Edits to a nanobody against an ANR family transcriptional regulator

The target is an ANR family transcriptional regulator, or one domain of it: MKLPFKTNSELAAKEERKKNYQSAYVLWKKASKLTGKEINKHWCISRAEWCQKMHQEEVKLKTRKIYVPH

The starting nanobody, numbered sequentially rather than by an antibody scheme, is: EVQLLESGGGEVQPGGSLRLSCAASGFTVSDRAMSWYRQAPGKQREWVSTIESSGSTKYAESVKGRFTISRDNAKNTLYLQMSSLRAEDTAVYYCAAIRLRPGSPYPSYYWGQGTLVTVKP

The predicted pose of the binder on its target:
Amino acid sequence: MKLPFKTNSELAAKEERKKNYQSAYVLWKKASKLTGKEINKHWCISRAEWCQKMHQEEVKLKTRKIYVPH
Amino acid sequence: EVQLLESGGGEVQPGGSLRLSCAASGFTVSDRAMSWYRQAPGKQREWVSTIESSGSTKYAESVKGRFTISRDNAKNTLYLQMSSLRAEDTAVYYCAAIRLRPGSPYPSYYWGQGTLVTVKP
């Protein structure tokens, strides 16, 4: 009964709230392609970009923890 | 309080150039996606360009190669450099900022009041 856009944007938002940024990114990108409304499309694209940025920050923190300067 | 104030609109001849500005207050322009939209008389508001918080830029096909979106973080201002203007670019141009809501599935934006660009025949 749910529309494909709404289903995917709700899942993306849920993953984002959990800080599952790679999963949220994929779902936001999928949702952006499931709407004909420009405002919805560009909302999803911008959320995806934000999730990608947050994921990159998370990776940088993990790399920093591994580095042991002498 | 968030405010967006557009300026720089005016009348130009075809082939001319204009630079639109959007002064932001209440947030930092680099903290979120910022966009330009436009609305011609009797038409729906249409997307023109977005600069993402990362600095990545995107353009509507109708303006690619002619318009450049940018921002100046020191002045907290969004810009749209318009070149090779055509009659079909005549519209009220709006600045938009994405509202930051944690994990919201529904779009929400702040809008400016708009600035008129008229390309004379």
């Amino acid at each position: 009964m749910k529309l494909p856009f709404k289903t995917n944007s709700e899942l993306a938002a849920k993953e984002e709230r959990k800080k599952n940024y790679q999963s949220a990114y994929v779902l936001w990108k999928k949702a952006s392609k499931l709407t004909g409304k420009e405002i919805n499309k560009h909302w999803c694209i911008s959320r995806a970009e934000w999730c990608q940025k947050m994921h990159q920050e998370e990776v940088k923190l993990k790399t920093r923890k591994i580095y042991v300067p002498h | 309080e968030v405010q967006l104030l557009e300026s720089g609109g005016g009348e130009v001849q075809p082939g001319g150039s204009l630079r639109l500005s959007c002064a932001a207050s209440g947030f930092t322009v680099s903290d979120r996606a910022m966009s330009w939209y436009r609305q011609a008389p009797g038409k729906q508001r249409e997307w023109v360009s977005t600069i993402e918080s990362s600095g990545s830029t995107k353009y509507a096909e109708s303006v690619k190669g002619r318009f450049t979106i940018s921002r100046d973080n020191a002045k907290n201002t969004l810009y749209l450099q318009m070149s090779s203007l055509r009659a079909e670019d005549t519209a009220v141009y709006y600045c938009a900022a994405i509202r930051l809501r944690p994990g919201s599935p529904y779009p929400s934006y702040y809008w400016g009041q708009g600035t008129l660009v008229t390309v004379k025949p």

All structures and outcomes here are computed predictions, and none rests on a measurement.

1. Y106S shortens a binder CDR3 tyrosine that only grazes target K6, E10 and W43. The predicted verdict on this mutant is that the edit is inconsequential, so the starting design stays. Serine just brushes target W43, and the ring probably contributes little at this stage.

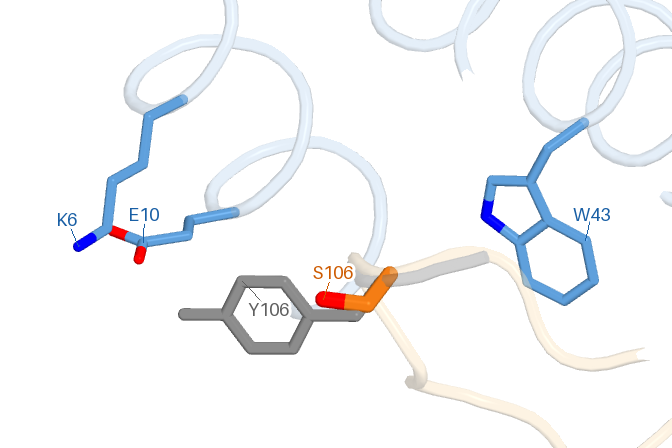
Y106S near target K6, E10 and W43, with the old side chain gray, the new one orange and target residues blue. Only one of the repeated predictions is pictured each time, with dashes for its possible hydrogen bonds; the text follows the consensus of the predictions, so the two can differ.

2. S104L replaces a CDR3 serine in marginal contact with target A13, W28 and W43. With S104L, the binder's modelled hold tightens greatly, and this becomes the best design so far. Leucine packs against target W43, while binder P102 and Y106 gain contacts with target W50 and K6, respectively. Covering the tryptophan with a nonpolar side chain may help seat the whole loop.

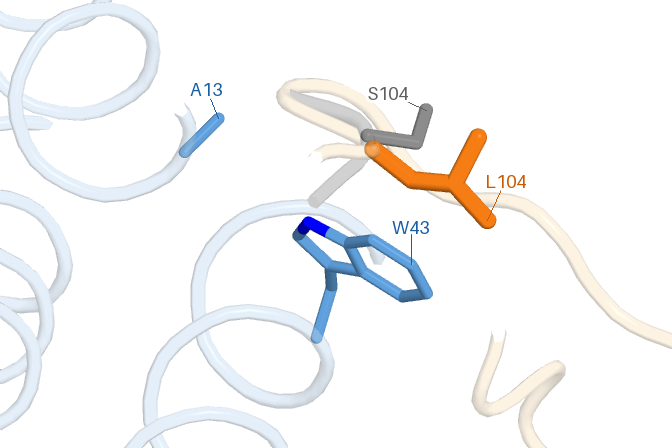
S104L beside target A13 and W43.

3. S108W enlarges a CDR3 serine that rests against target W43. In this binder, the edit is predicted to reduce binding sharply, and it is dropped. The mutant cannot be placed reliably on the target, so no contacts are available to explain the loss.

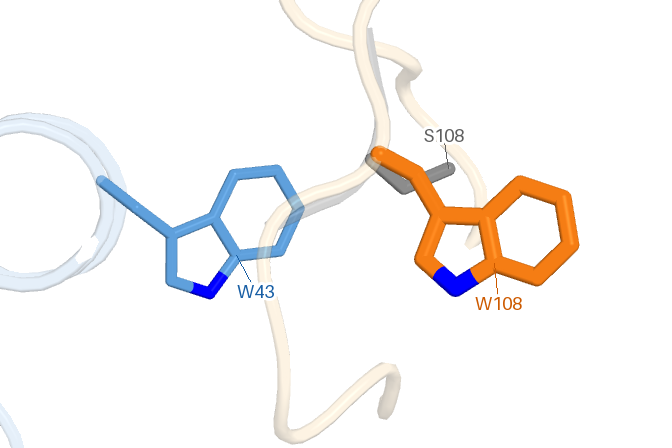
S108W with target W43.

4. E52Y/L100P alters two loops. In CDR2, E52 hydrogen-bonds to target S46 and lies against the like-charged target E49; in CDR3, L100 contacts target W50. The pair is computed to be strongly detrimental and is discarded. Y52 bonds to target H42 and touches target I45, but P100 has no lasting contact, and binder R99 and R101 lose their backbone bonds to target R47. Proline may distort this stretch, although the two edits' effects cannot be separated.

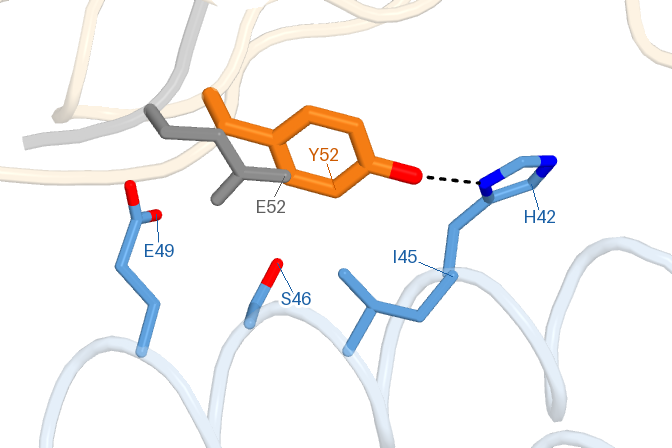
E52Y among target H42, I45, S46 and E49.

5. S54N/R101Y changes a CDR2 serine that skims target E49 and a CDR3 arginine whose backbone bonds to target R47. With these edits, the predicted hold loosens, and neither is kept. Both new residues retain those contacts, but binder E52 no longer packs against target S46, nor binder P102 against target W50. The cost may therefore be indirect, through shifts in the loops.

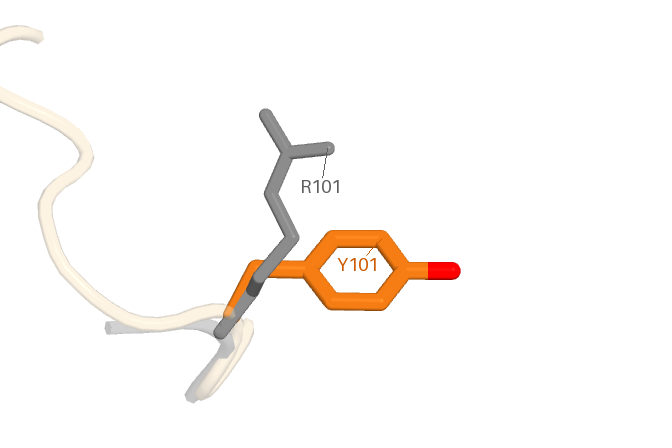
R101Y, with no target residue near enough to draw.

6. E52H/L100F puts rings in place of the binder glutamate beside target S46 and E49 and the leucine on target W50. In this binder, the pair greatly reduces expected binding and is set aside. No dependable bound arrangement emerges, leaving the cause and each edit's share unknown.

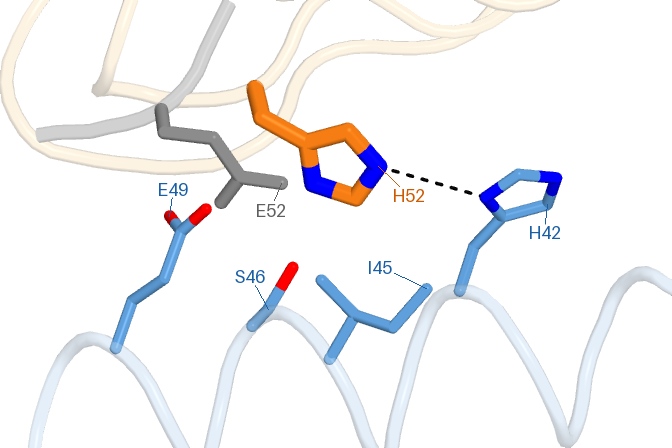
E52H with target H42, I45, S46 and E49.

7. G103A adds a methyl group to a CDR3 glycine whose backbone bonds to target E16 and R17. The prediction rates it beneficial, and it joins S104L in the best design so far. Alanine keeps the bond to R17 and packs against target A13 and E16, plausibly filling a small space along the helix. The loop also adjusts: binder L104 trades its packing on target W43 for a backbone bond, and binder L100 takes over from R101 in bonding to target R47.

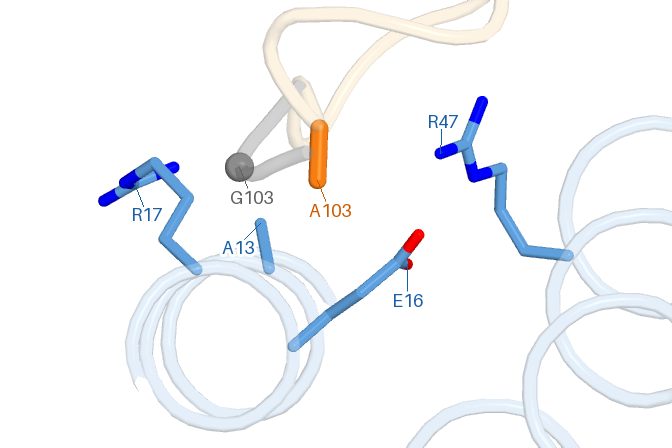
G103A near target A13, E16, R17 and R47.

8. S108W returns, now alongside G103A, again replacing a serine that lies on target W43. With this edit, the modelled hold is essentially unchanged, and serine stays. The new tryptophan also rests on W43, which gains a hydrogen bond from binder Y106 and loses one from Y109. The contrast with the third mutant suggests that tolerance of bulk here depends on the rest of the loop.

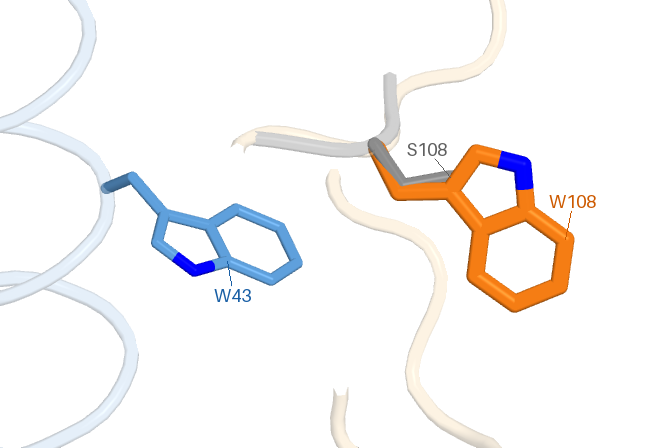
S108W beside target W43.

9. I98T makes a CDR3 residue smaller and more polar where it packs against target W43 and S46. In this binder, I98T reduces predicted binding and is not retained. Threonine reaches W43 but loses S46. The hydrogen-bond exchange of the eighth mutant recurs, but since it is harmless there, reduced nonpolar packing is the likelier cause.

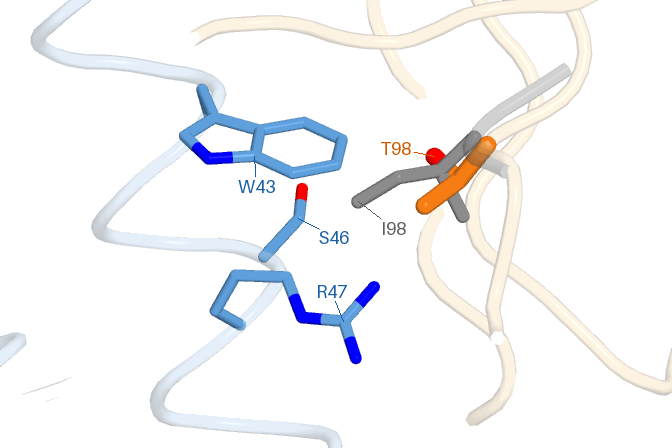
I98T near target W43, S46 and R47.

10. D31E lengthens a CDR1 aspartate on the fringe of target W50 and K53. The computed effect is inconsequential, so aspartate remains. Glutamate is equally peripheral, and its extra reach yields no salt bridge with the lysine.

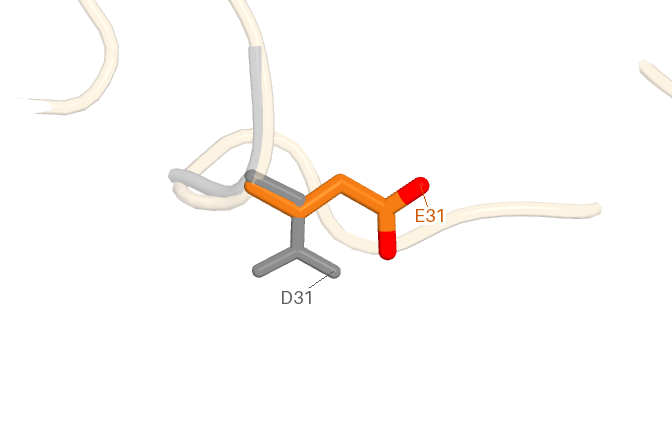
D31E, with no target residue within drawing range.

11. D31N removes the charge from that same aspartate near target W50 and K53. With D31N, the expected hold stays about the same, and the edit is left out. Asparagine only brushes W50, suggesting that charge here matters little.

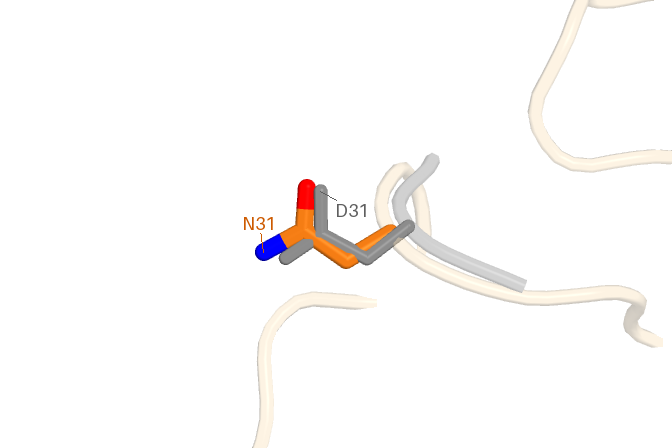
D31N, shown without target residues.

12. E52L/Y109L replaces the binder glutamate beside target S46 and E49, and a CDR3 tyrosine that contacts target I39 and W43 and bonds to the latter's backbone. In this binder, the pair boosts predicted binding, and both edits enter the best design so far. L52 packs against E49 and L109 against I39 and W43, without the old hydrogen bonds. Binder D31 and S53 gain backbone bonds to target K53 and E49, respectively, and binder A33 meets target S46, although binder K58 loses its salt bridge to E49. Relief of repulsion between the glutamates is a plausible reason, but neither edit is tested alone.

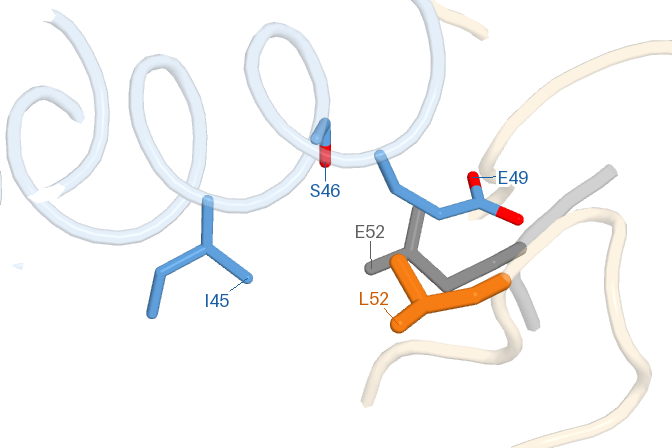
E52L beside target I45, S46 and E49.

13. L52N/P107Y changes the binder leucine on target E49 and a CDR3 proline nestled against target I39, N40 and W43. The predicted verdict is strongly detrimental, and both edits are dropped. N52 hardly reaches E49, Y107 finds no stable partner, and the backbone bonds just gained by binder D31 and S53 disappear. Lost packing at either site could be responsible.

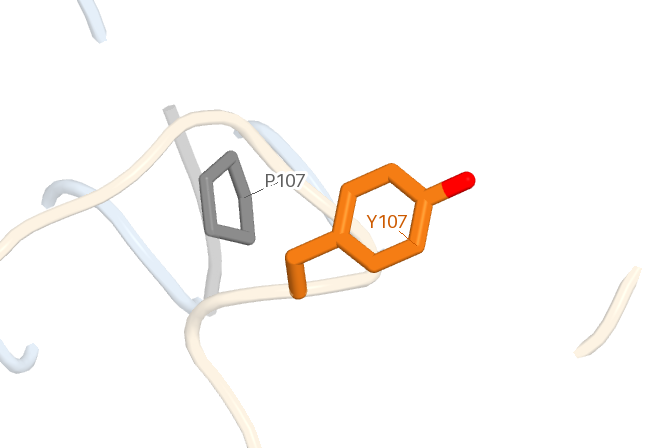
P107Y, with the old binder laid onto the new pose and no target residue near enough to draw.

14. S54A removes the hydroxyl from a CDR2 serine whose backbone now bonds to target E49. With S54A, the computed hold is much as before, and serine stays. Alanine keeps the bond, which needs no hydroxyl. Binder S53 loses a hydrogen bond to E49 while binder L52 gains contact with target I45, changes that may offset each other.

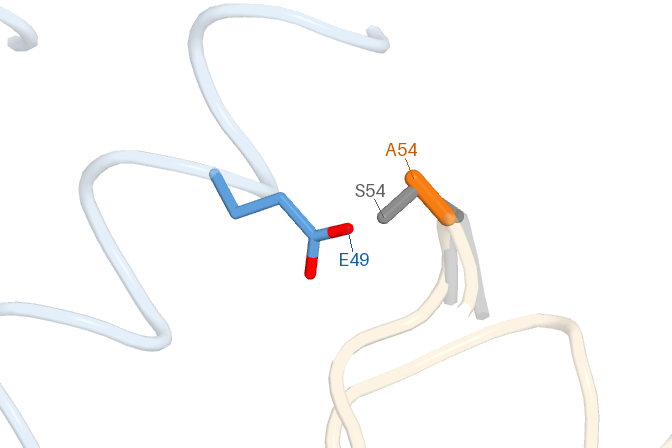
S54A beside target E49.

15. A103F/Y106F alters two CDR3 residues: A103 touches target E16 and bonds through its backbone to target R17, while the Y106 backbone bonds to target W43. In this binder, the pair is predicted to weaken binding greatly and is discarded. Both bonds survive and F103 packs against E16 and R17, but binder L104 loses its backbone bond to W43. Since position 106 tolerates serine in the first mutant, bulk at 103 is the likelier cause, though this is unproven.

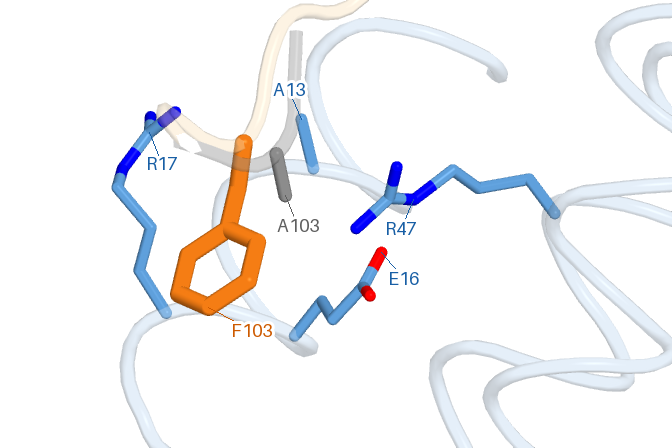
A103F among target A13, E16, R17 and R47.

16. P105N/Y106L replaces a CDR3 proline that lies on target S9, E10 and A13, and the adjacent tyrosine whose backbone bonds to target W43. The combination is modelled as detrimental and is not kept. L106 preserves its bond, whereas N105 loses both the A13 contact and proline's backbone bond to S9. This points to proline's shape and rigidity, without isolating that edit.

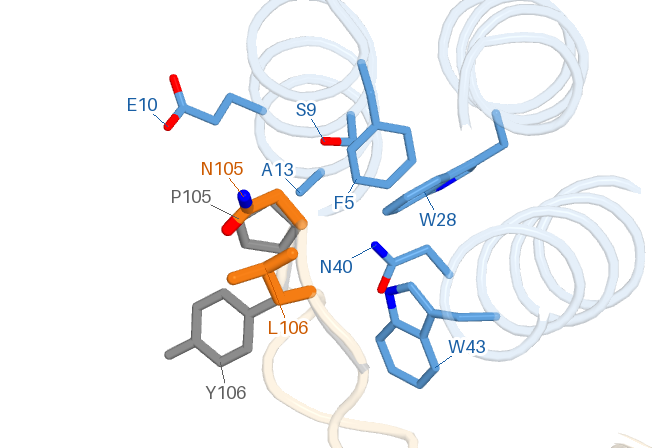
P105N/Y106L with target F5, S9, E10, A13, W28, N40 and W43.

17. Y106W enlarges the binder tyrosine whose backbone bonds to target W43. With Y106W, the predicted hold is effectively unchanged, and tyrosine remains. Tryptophan makes the same bond, consistent with a position that acts mainly through its main chain.

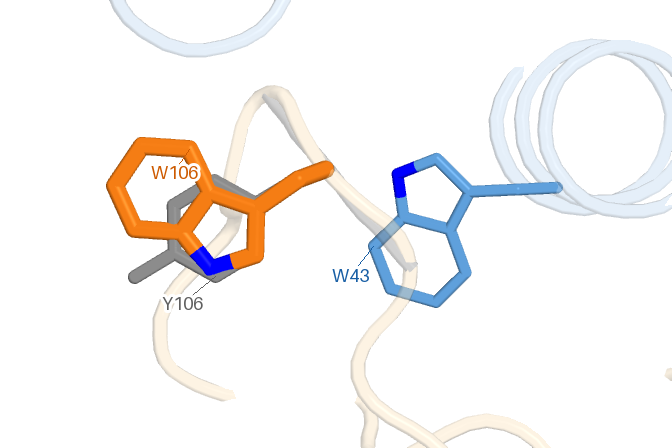
Y106W beside target W43.

The best design overall carries E52L/G103A/S104L/Y109L and has a confidently modelled interface. It is predicted to bind far better than the starting nanobody, and its sequence is: EVQLLESGGGEVQPGGSLRLSCAASGFTVSDRAMSWYRQAPGKQREWVSTILSSGSTKYAESVKGRFTISRDNAKNTLYLQMSSLRAEDTAVYYCAAIRLRPALPYPSLYWGQGTLVTVKP

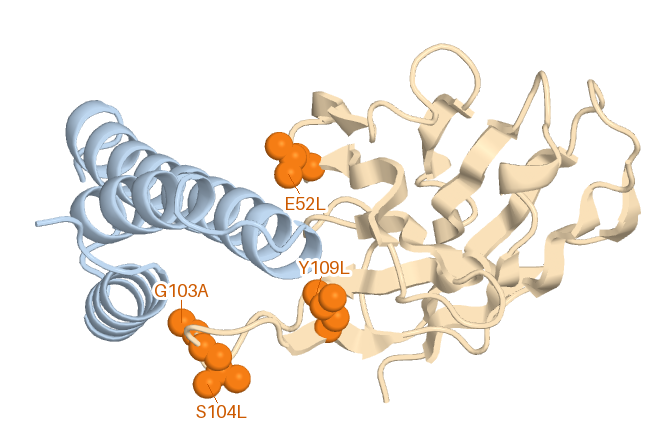
The whole final complex, with the target pale blue, the binder pale orange and side chains that differ from the start as orange spheres.

The predictions favor a binder whose CDR3 covers target I39 and W43 with nonpolar side chains and forms backbone bonds to target S9, R17, W43 and R47. Single edits support leucine over serine at binder position 104, alanine over glycine at 103, and isoleucine over threonine at 98. Paired edits suggest, less firmly, keeping binder P105 and P107, keeping binder L100 against target W50, and using leucine at both 109 and 52, the latter facing the acidic target E49.

Binder positions 31 and 106 tolerate the single edits tried, and 54 accepts alanine, with no predicted gain. Tryptophan at 108 is neutral at best. The predictions disfavor the combinations that place rings at 52 while replacing L100, pair S54N with R101Y, put phenylalanine at 103, or remove the proline at 105 or 107.